# Designing a nanobody against an interleukin-17C-like protein

The target is an interleukin-17C-like protein from Atheriniformes.

Target sequence: MRTCDQLKESRDTCEQAVDDVLKGEKNETNLRSLSPWEYCIDRDVGRFPTDISIARCLCQGCVTDQSNNMDYNSVPVCGQMMVLWRKKCPQNPDKYVVRKYFISVPVGCTCVRPGYTSSHK

Starting nanobody, numbered sequentially like the target: QVKLEESGGGLVQAGRSLRLSCAASEHTISYPIYGWFRQAPGKERESVAVIDWGSGSTSYADSVKGRFTISRDNAKKTLYLQMNSLKPEDTAVYYCAAGKPFDDDNPSWGQGTQVTVSS

Modelled complex:
Amino acid sequence: MRTCDQLKESRDTCEQAVDDVLKGEKNETNLRSLSPWEYCIDRDVGRFPTDISIARCLCQGCVTDQSNNMDYNSVPVCGQMMVLWRKKCPQNPDKYVVRKYFISVPVGCTCVRPGYTSSHK
Amino acid sequence: QVKLEESGGGLVQAGRSLRLSCAASEHTISYPIYGWFRQAPGKERESVAVIDWGSGSTSYADSVKGRFTISRDNAKKTLYLQMNSLKPEDTAVYYCAAGKPFDDDNPSWGQGTQVTVSS
Repeated sequence: MRTCDQLKESRDTCEQAVDDVLKGEKNETNLRSLSPWEYCIDRDVGRFPTDISIARCLCQGCVTDQSNNMDYNSVPVCGQMMVLWRKKCPQNPDKYVVRKYFISVPVGCTCVRPGYTSSHK
Repeated sequence: QVKLEESGGGLVQAGRSLRLSCAASEHTISYPIYGWFRQAPGKERESVAVIDWGSGSTSYADSVKGRFTISRDNAKKTLYLQMNSLKPEDTAVYYCAAGKPFDDDNPSWGQGTQVTVSS
């Protein structure tokens, strides 16, 4: 599984995802979704856990019968996760301050309609 | 690091409104704290409004409470500052920032957008 930074360079991922969904040949839930997503590792050495698997939506719209339909939005579905963050003490660089924090982790994507009509955007 | 680009600044009469936007290149779970800061000539940069992107929890400077609203649009990866009832004292360069939880000494900054409020 690649890091999320390693995935940023692929601009054709939506087109491949649309093709996969329309062919219907994949078994993985994320590649069968009308709001398809991929997984990548978010890496932060100052955080415990250092590596967290997150979902990244492959398209901005949603897959209809023919294409990526921009009248809809693919949006992440998130869960809450407690993590520990550390930061070096300014007065004593051999020690760390550790704080807990609740992060919102994308675990998949869902297709939504805009709050009004998307055709006017 | 998060790349940030502000827009929406300009010249406006006192009592009027402006909406600032900040486009983020990518949202990461490592930089969930977003904010607007401002710097007037001869003054230090000050916090205006802060939002936790995930929870939506907000915080405001006393000088802007009730007049300014920070918000975000998850689908557009965009942070907003709605500035109502503008005063000449609000004149400053406004900066968007993204940082790690708790006091981040090295947040990501945008380039800034000038807001000028005339009498």

All structures and binding effects described here, however plausible, are computed predictions and not measurements.

## CDR1 and the neighbouring loops

The I29L+D52Q variant's engagement with the target is predicted to intensify. In CDR1, L29 packs against target D42, I52 and I103 just as isoleucine does. In CDR2, Q52 gives up aspartate's hydrogen bond to target Y101. Some polar contacts elsewhere disappear, but binder P32 reaches target W85, and binder G54 and N74 hydrogen-bond to target Q80 and S104. These additions may outweigh the losses. The variant becomes the parent, the best design so far, on which further replacements are made.

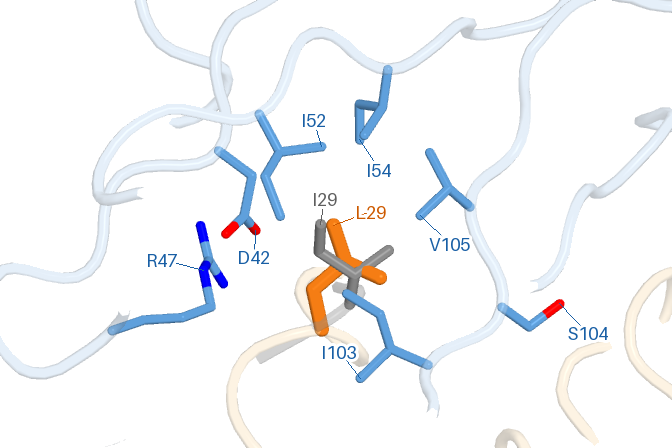
I29L near target D42, I52 and I103, with the old side chain gray, the new one orange and target residues blue. The close-ups each come from a single predicted structure, whose polar contacts are dashed; the discussion ignores those that don't recur across predictions.

The H27F+S55G+F102L combination reduces predicted affinity. Binder position 27 makes no lasting contact either way, while G55 loses serine's packing against target F102. In CDR3, the binder's L102 keeps phenylalanine's contacts with target W85, R86, K87, V97 and R99 and adds backbone hydrogen bonds. However, the binder shifts, and its P32 and I33 leave target Y101, a plausible cost. The parent stays.

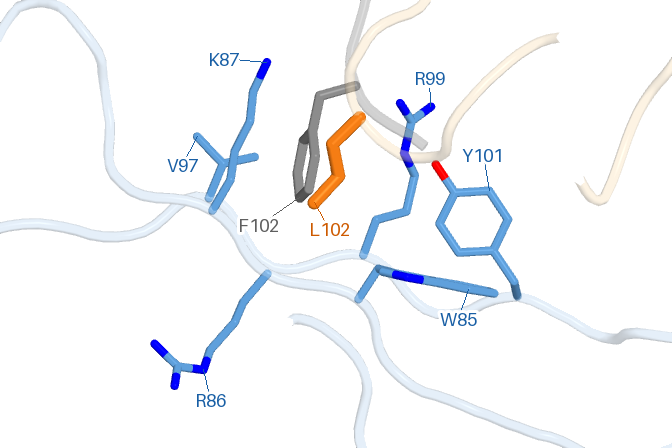
Binder F102L beside target W85, K87, V97 and R99.

Modelled binding after S30H+F102L is worse than the parent's. In CDR1, H30 keeps serine's hydrogen bond to target D44 and adds one to D42. Binder L102 holds the same patch and bonds through its backbone to target Y101. The penalty may lie elsewhere, since binder G54 loses its backbone hydrogen bond to target Q80, and binder P101 loses those to target R99 and Y101. Neither replacement is kept.

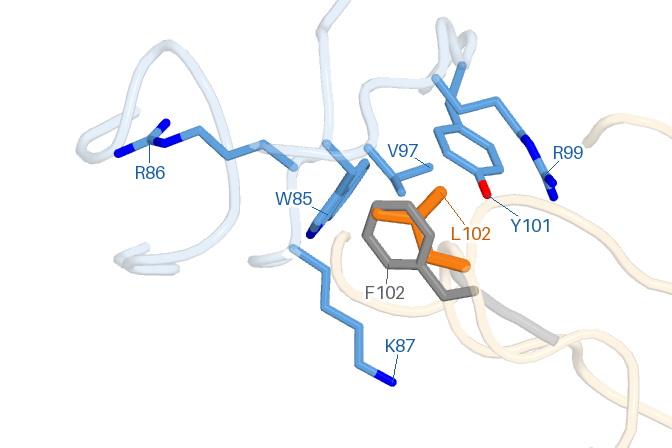
Binder F102L with target W85, R86, K87 and Y101.

## CDR2 and the target's strands

G54I+D104N sends predicted binding down against the parent. The backbone of binder G54 bonds to target Q80 and F102, whereas I54 packs against target P106 in a shifted pose. A branched side chain probably fits poorly where backbones approach so closely. In CDR3, neutral N104 also loses aspartate's salt bridge to target K87. The variant is discarded.

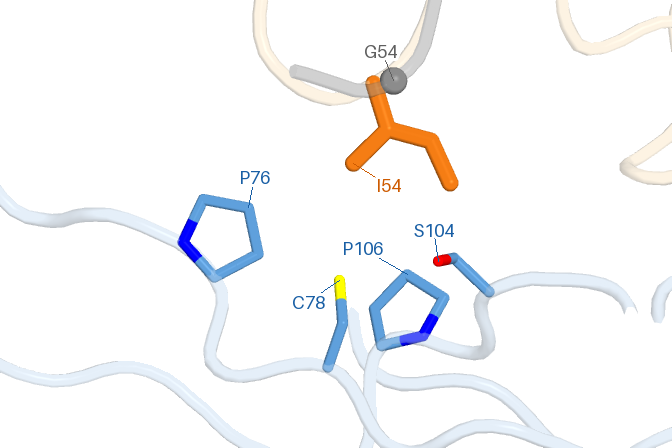
G54I near target P76, C78, S104 and P106, with the parent laid onto the variant's pose.

In the presence of L29M+S55R, computed binding appears essentially unaffected. Binder M29 still touches target D42 and I52, though no longer I103, and R55 packs against target F102 as serine does. Both positions seem able to accept a longer, flexible side chain, but the parent is retained.

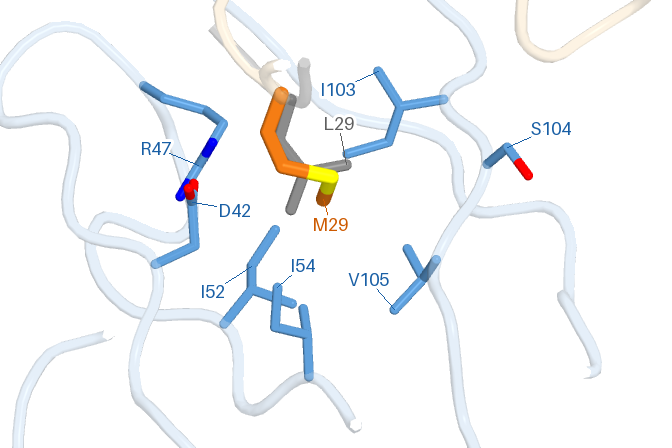
L29M among target D42, I52 and I103.

For S30H+Q52E+G99K, the predicted bottom line is improved binding. Binder H30 again hydrogen-bonds to target D42 and D44 and packs against D44, its ring offering both polar groups and a flat surface. Whereas Q52 only grazes target Y101, E52 packs against target F102 and bonds to its backbone, as suits a carboxylate that accepts hydrogen bonds. Position 99 in CDR3 makes no stable contact before or after. The gain plausibly comes from H30 and E52, though neither is isolated. This variant is the new parent.

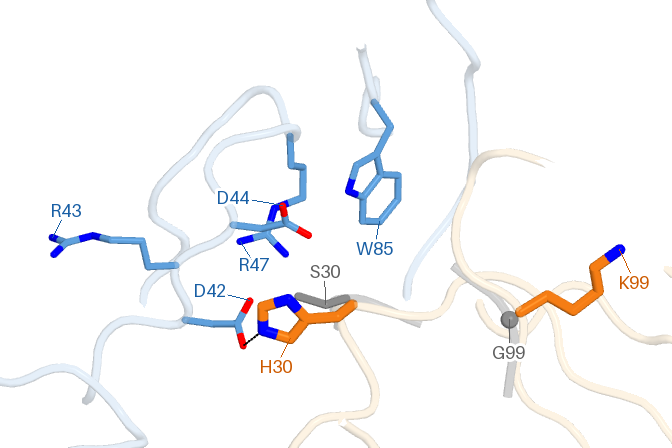
S30H and G99K with target D42, R43, D44, R47 and W85.

The P32N+E52D variant's predicted engagement fades sharply. Proline at CDR1 position 32 lies against target W85 and Y101, but polar asparagine keeps only Y101. Aspartate has glutamate's charge with one methylene less, and binder D52 apparently cannot reach target F102. Binder G54 also loses its backbone bond to that residue. The parent stands.

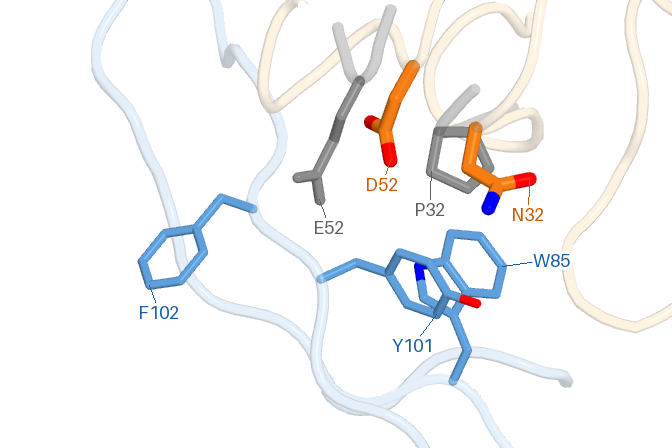
P32N and E52D beside target W85, Y101 and F102.

The G54P+D103S pair greatly reduces predicted affinity and is rejected. No reliable pose emerges, so only the parent's contacts can suggest why. Proline lacks an amide hydrogen and restricts the backbone, which could disrupt binder G54's bonds to target Q80 and F102. In CDR3, serine cannot reproduce D103's salt bridge to target R99.

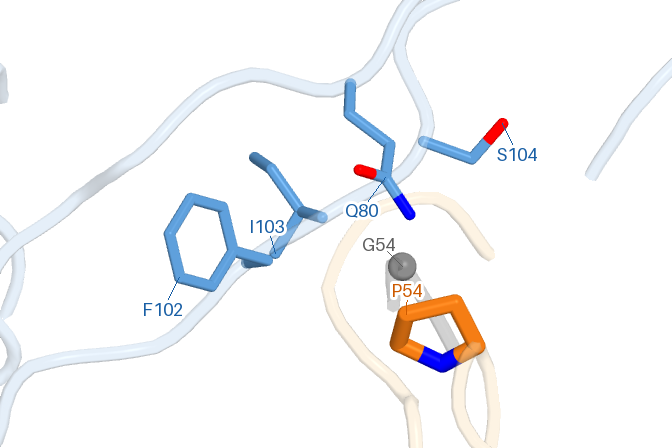
G54P with target Q80, F102, I103 and S104.

## The aromatic patch and the acidic edge

Predicted binding after L29A+P32W+F102Y is worse than that of the parent, which stays. Small A29 loses leucine's contacts with target D42 and I103, and bulky W32 loses proline's with target W85 and Y101. The binder docks differently: its Y102 still touches target W85 but leaves R86, K87, V97 and R99, and hydrogen-bonds to D44 and R47. These new bonds apparently do not repay the loss of the original fit.

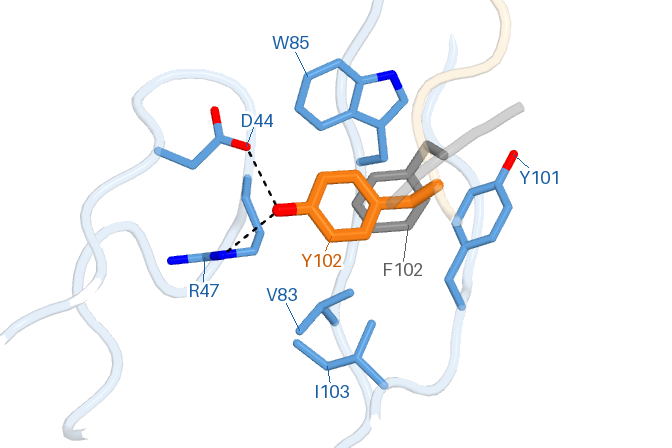
Binder F102Y near target D44, R47, W85 and Y101, with the parent laid onto the variant's pose.

H30S+E52D, which restores two starting residues, sends modelled binding far below the parent's. Binder S30 keeps a hydrogen bond to target D44 but lacks histidine's bond to D42. Binder D52 merely brushes target S104 instead of holding F102. The pose shifts, and binder G54 loses its bonds to target Q80 and F102. Both variants containing E52D thus fare much worse, suggesting that reach matters at this position. Neither reversion is kept.

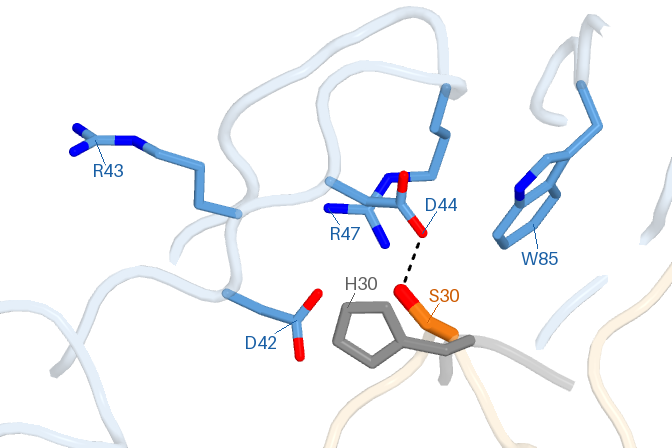
H30S beside target D42, R43 and D44.

With L29H+D104G present, predicted binding appears diminished. Binder H29 trades leucine's packing on target D42 and I103 for packing on I54 and P106, plus hydrogen bonds to R47 and the S104 backbone. Binder G104 loses the salt bridge to target K87. The contacts do not clearly explain the decline, although surrounding a polar ring with protein may cost more than its bonds return. The parent remains.

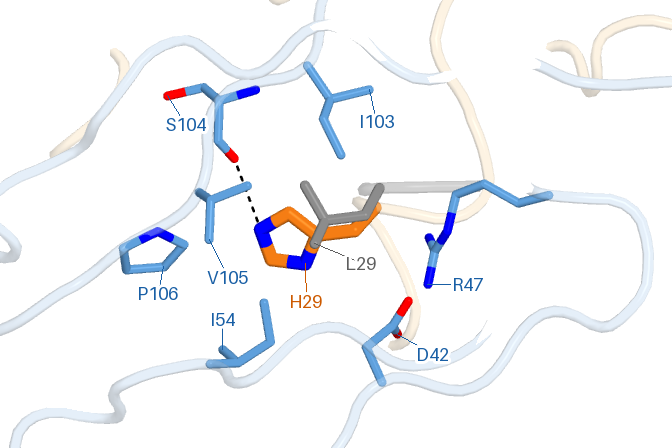
L29H among target D42, R47, I54, S104 and P106.

The predicted bottom line on I33D+P101A+F102W is much poorer binding. In CDR1, charged D33 largely loses isoleucine's packing against target Y101. In CDR3, A101 still touches target W85 and Y101 but lacks the backbone bonds to R99 and Y101 seen with proline. Binder W102 keeps target W85 and bonds to D44 and the R86 backbone, yet leaves K87, V97 and R99. The indole may be too large for that site. The variant is dropped.

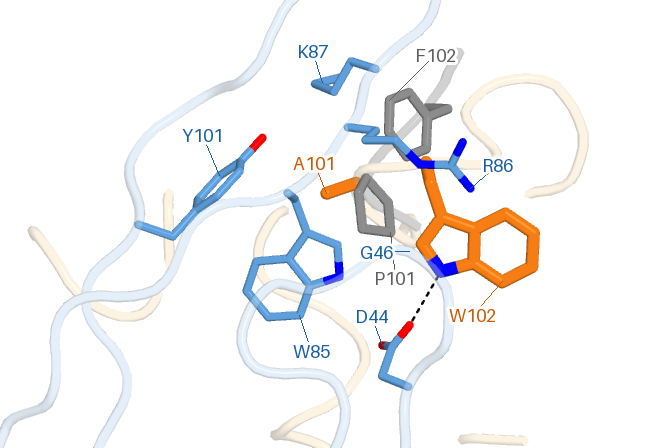
Binder F102W and P101A near target D44, W85, R86 and Y101, with the parent laid onto the variant's pose.

## Loop shape and packing

The P32R+I33P+G54S variant's engagement is predicted to fade severely, and the parent is kept. The complex has no trustworthy pose. Moving proline from binder position 32 to 33 and introducing arginine could reshape the segment that covers target W85 and Y101. Serine also adds a side chain where binder G54 meets the backbone of target F102. Any of these could be responsible.

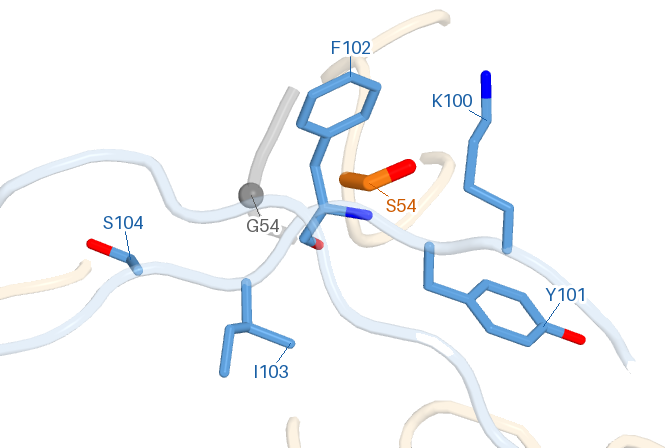
G54S near target Y101, F102 and I103, with the variant laid onto the parent's pose.

The H27M+L29M+H30T combination strongly reduces computed affinity. In this parent, binder H27 hydrogen-bonds to D5 on a target helix, a contact methionine loses. Binder M29 keeps target D42 and exchanges I103 for I54, while short T30 scarcely reaches target D42 and D44. The pose shifts, and framework residues N74 and A75 lose contacts. Since L29M was tolerated earlier, losing the histidines is the likelier cause. The parent is unchanged.

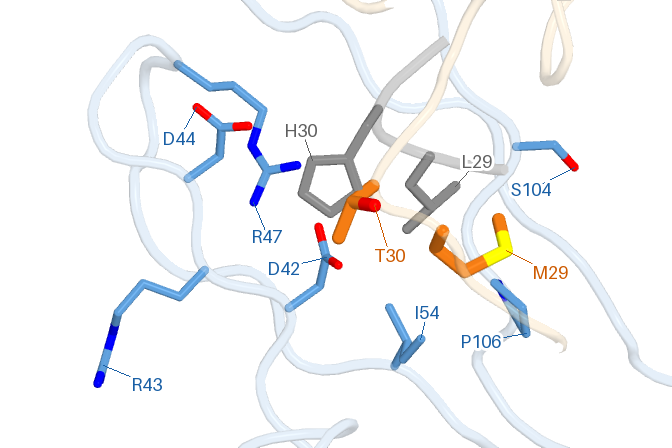
L29M and H30T beside target D42, D44 and I54.

Modelled binding after L29E+P101L is far worse than the parent's, and the variant is set aside. Its pose is too uncertain to interpret. Glutamate at binder position 29 would bring a negative charge toward target D42, where leucine packs. Leucine at binder position 101 would remove the rigid ring that lies against target W85 and Y101.

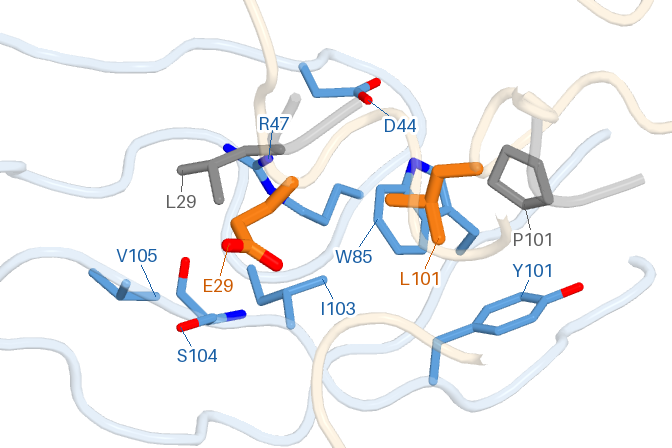
L29E and P101L with target D44, W85, Y101 and I103, with the variant laid onto the parent's pose.

E26G+F102L sends predicted binding up against the parent. CDR1 position 26 makes no lasting contact as either residue, although glycine removes a charge and loosens the loop. Binder L102 preserves phenylalanine's packing and adds a backbone hydrogen bond to target Y101, while binder P101 loses its own. Binder H30 swaps its hydrogen bond to target D44 for one to the R43 backbone, and binder D104 loses its salt bridge to target K87. These exchanges do not plainly explain the gain. F102L also appears in two poorer variants, so its value may depend on the accompanying residues. This variant becomes the parent.

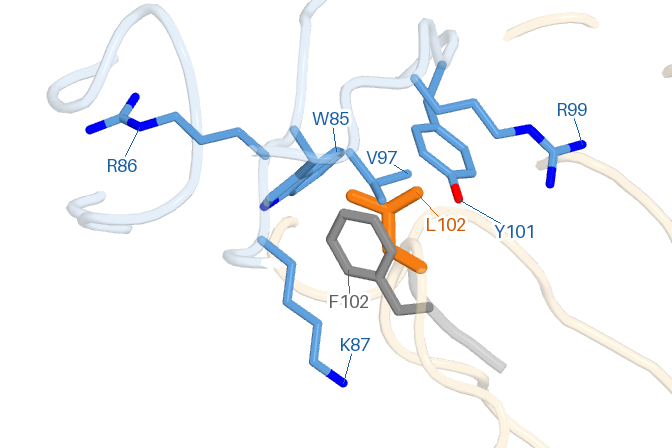
Binder F102L among target W85, R86, K87, V97, R99 and Y101.

In the presence of L29F+G54P+P101Y, predicted binding appears greatly diminished, and no pose can be assigned with confidence. Larger aromatic rings replace binder L29, which packs against target D42, and binder P101, which packs against target W85 and Y101. Proline again threatens binder G54's backbone bonds to target Q80 and F102. Crowding and backbone strain are both plausible, and the parent is retained.

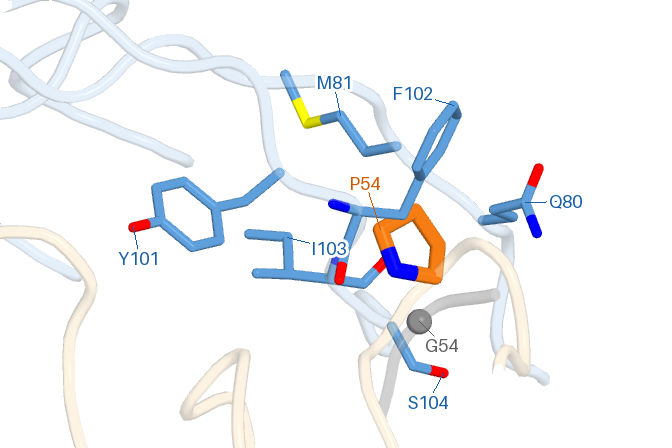
G54P near target Q80, Y101 and F102, with the variant laid onto the parent's pose.

## The complete interface

The best design carries E26G+I29L+S30H+D52E+G99K+F102L. It is predicted to bind far better than the starting nanobody, with a confidently modelled interface.

Final sequence: QVKLEESGGGLVQAGRSLRLSCAASGHTLHYPIYGWFRQAPGKERESVAVIEWGSGSTSYADSVKGRFTISRDNAKKTLYLQMNSLKPEDTAVYYCAAKKPLDDDNPSWGQGTQVTVSS

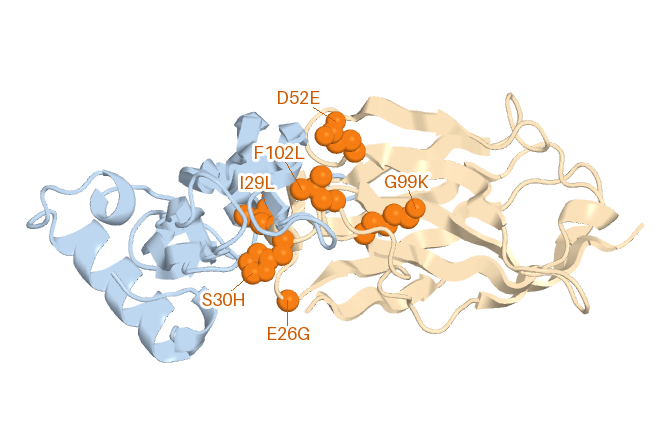
The whole final complex, with the target pale blue, the binder pale orange and side chains that differ from the start as orange spheres.

Because replacements always come in groups, the preferences at single positions are inferences. The predictions favor compact, nonpolar side chains against the target's strands. Binder P32 and P101 cover target W85 and Y101, and binder I33 adds to the packing on Y101. Leucine or phenylalanine at binder position 102 spans target W85, R86, K87, V97 and R99.

Around target F102, the predictions favor backbone hydrogen bonding, with glutamate at binder position 52 for reach and glycine at 54 for close approach. Binder position 55 accepts serine or arginine. Framework N74 and A75 extend the interface to target C78, S104 and P76.

At the acidic edge, the models favor histidine at binder position 30 for target D42 and D44, histidine at 27 for target D5, and a medium-sized nonpolar residue such as leucine at 29. The salt bridge from binder D104 to target K87 appears dispensable.

The predictions argue against shortening binder E52, replacing G54, P32 or P101, putting a charge at 29 or 33, and enlarging residue 102 to tyrosine or tryptophan.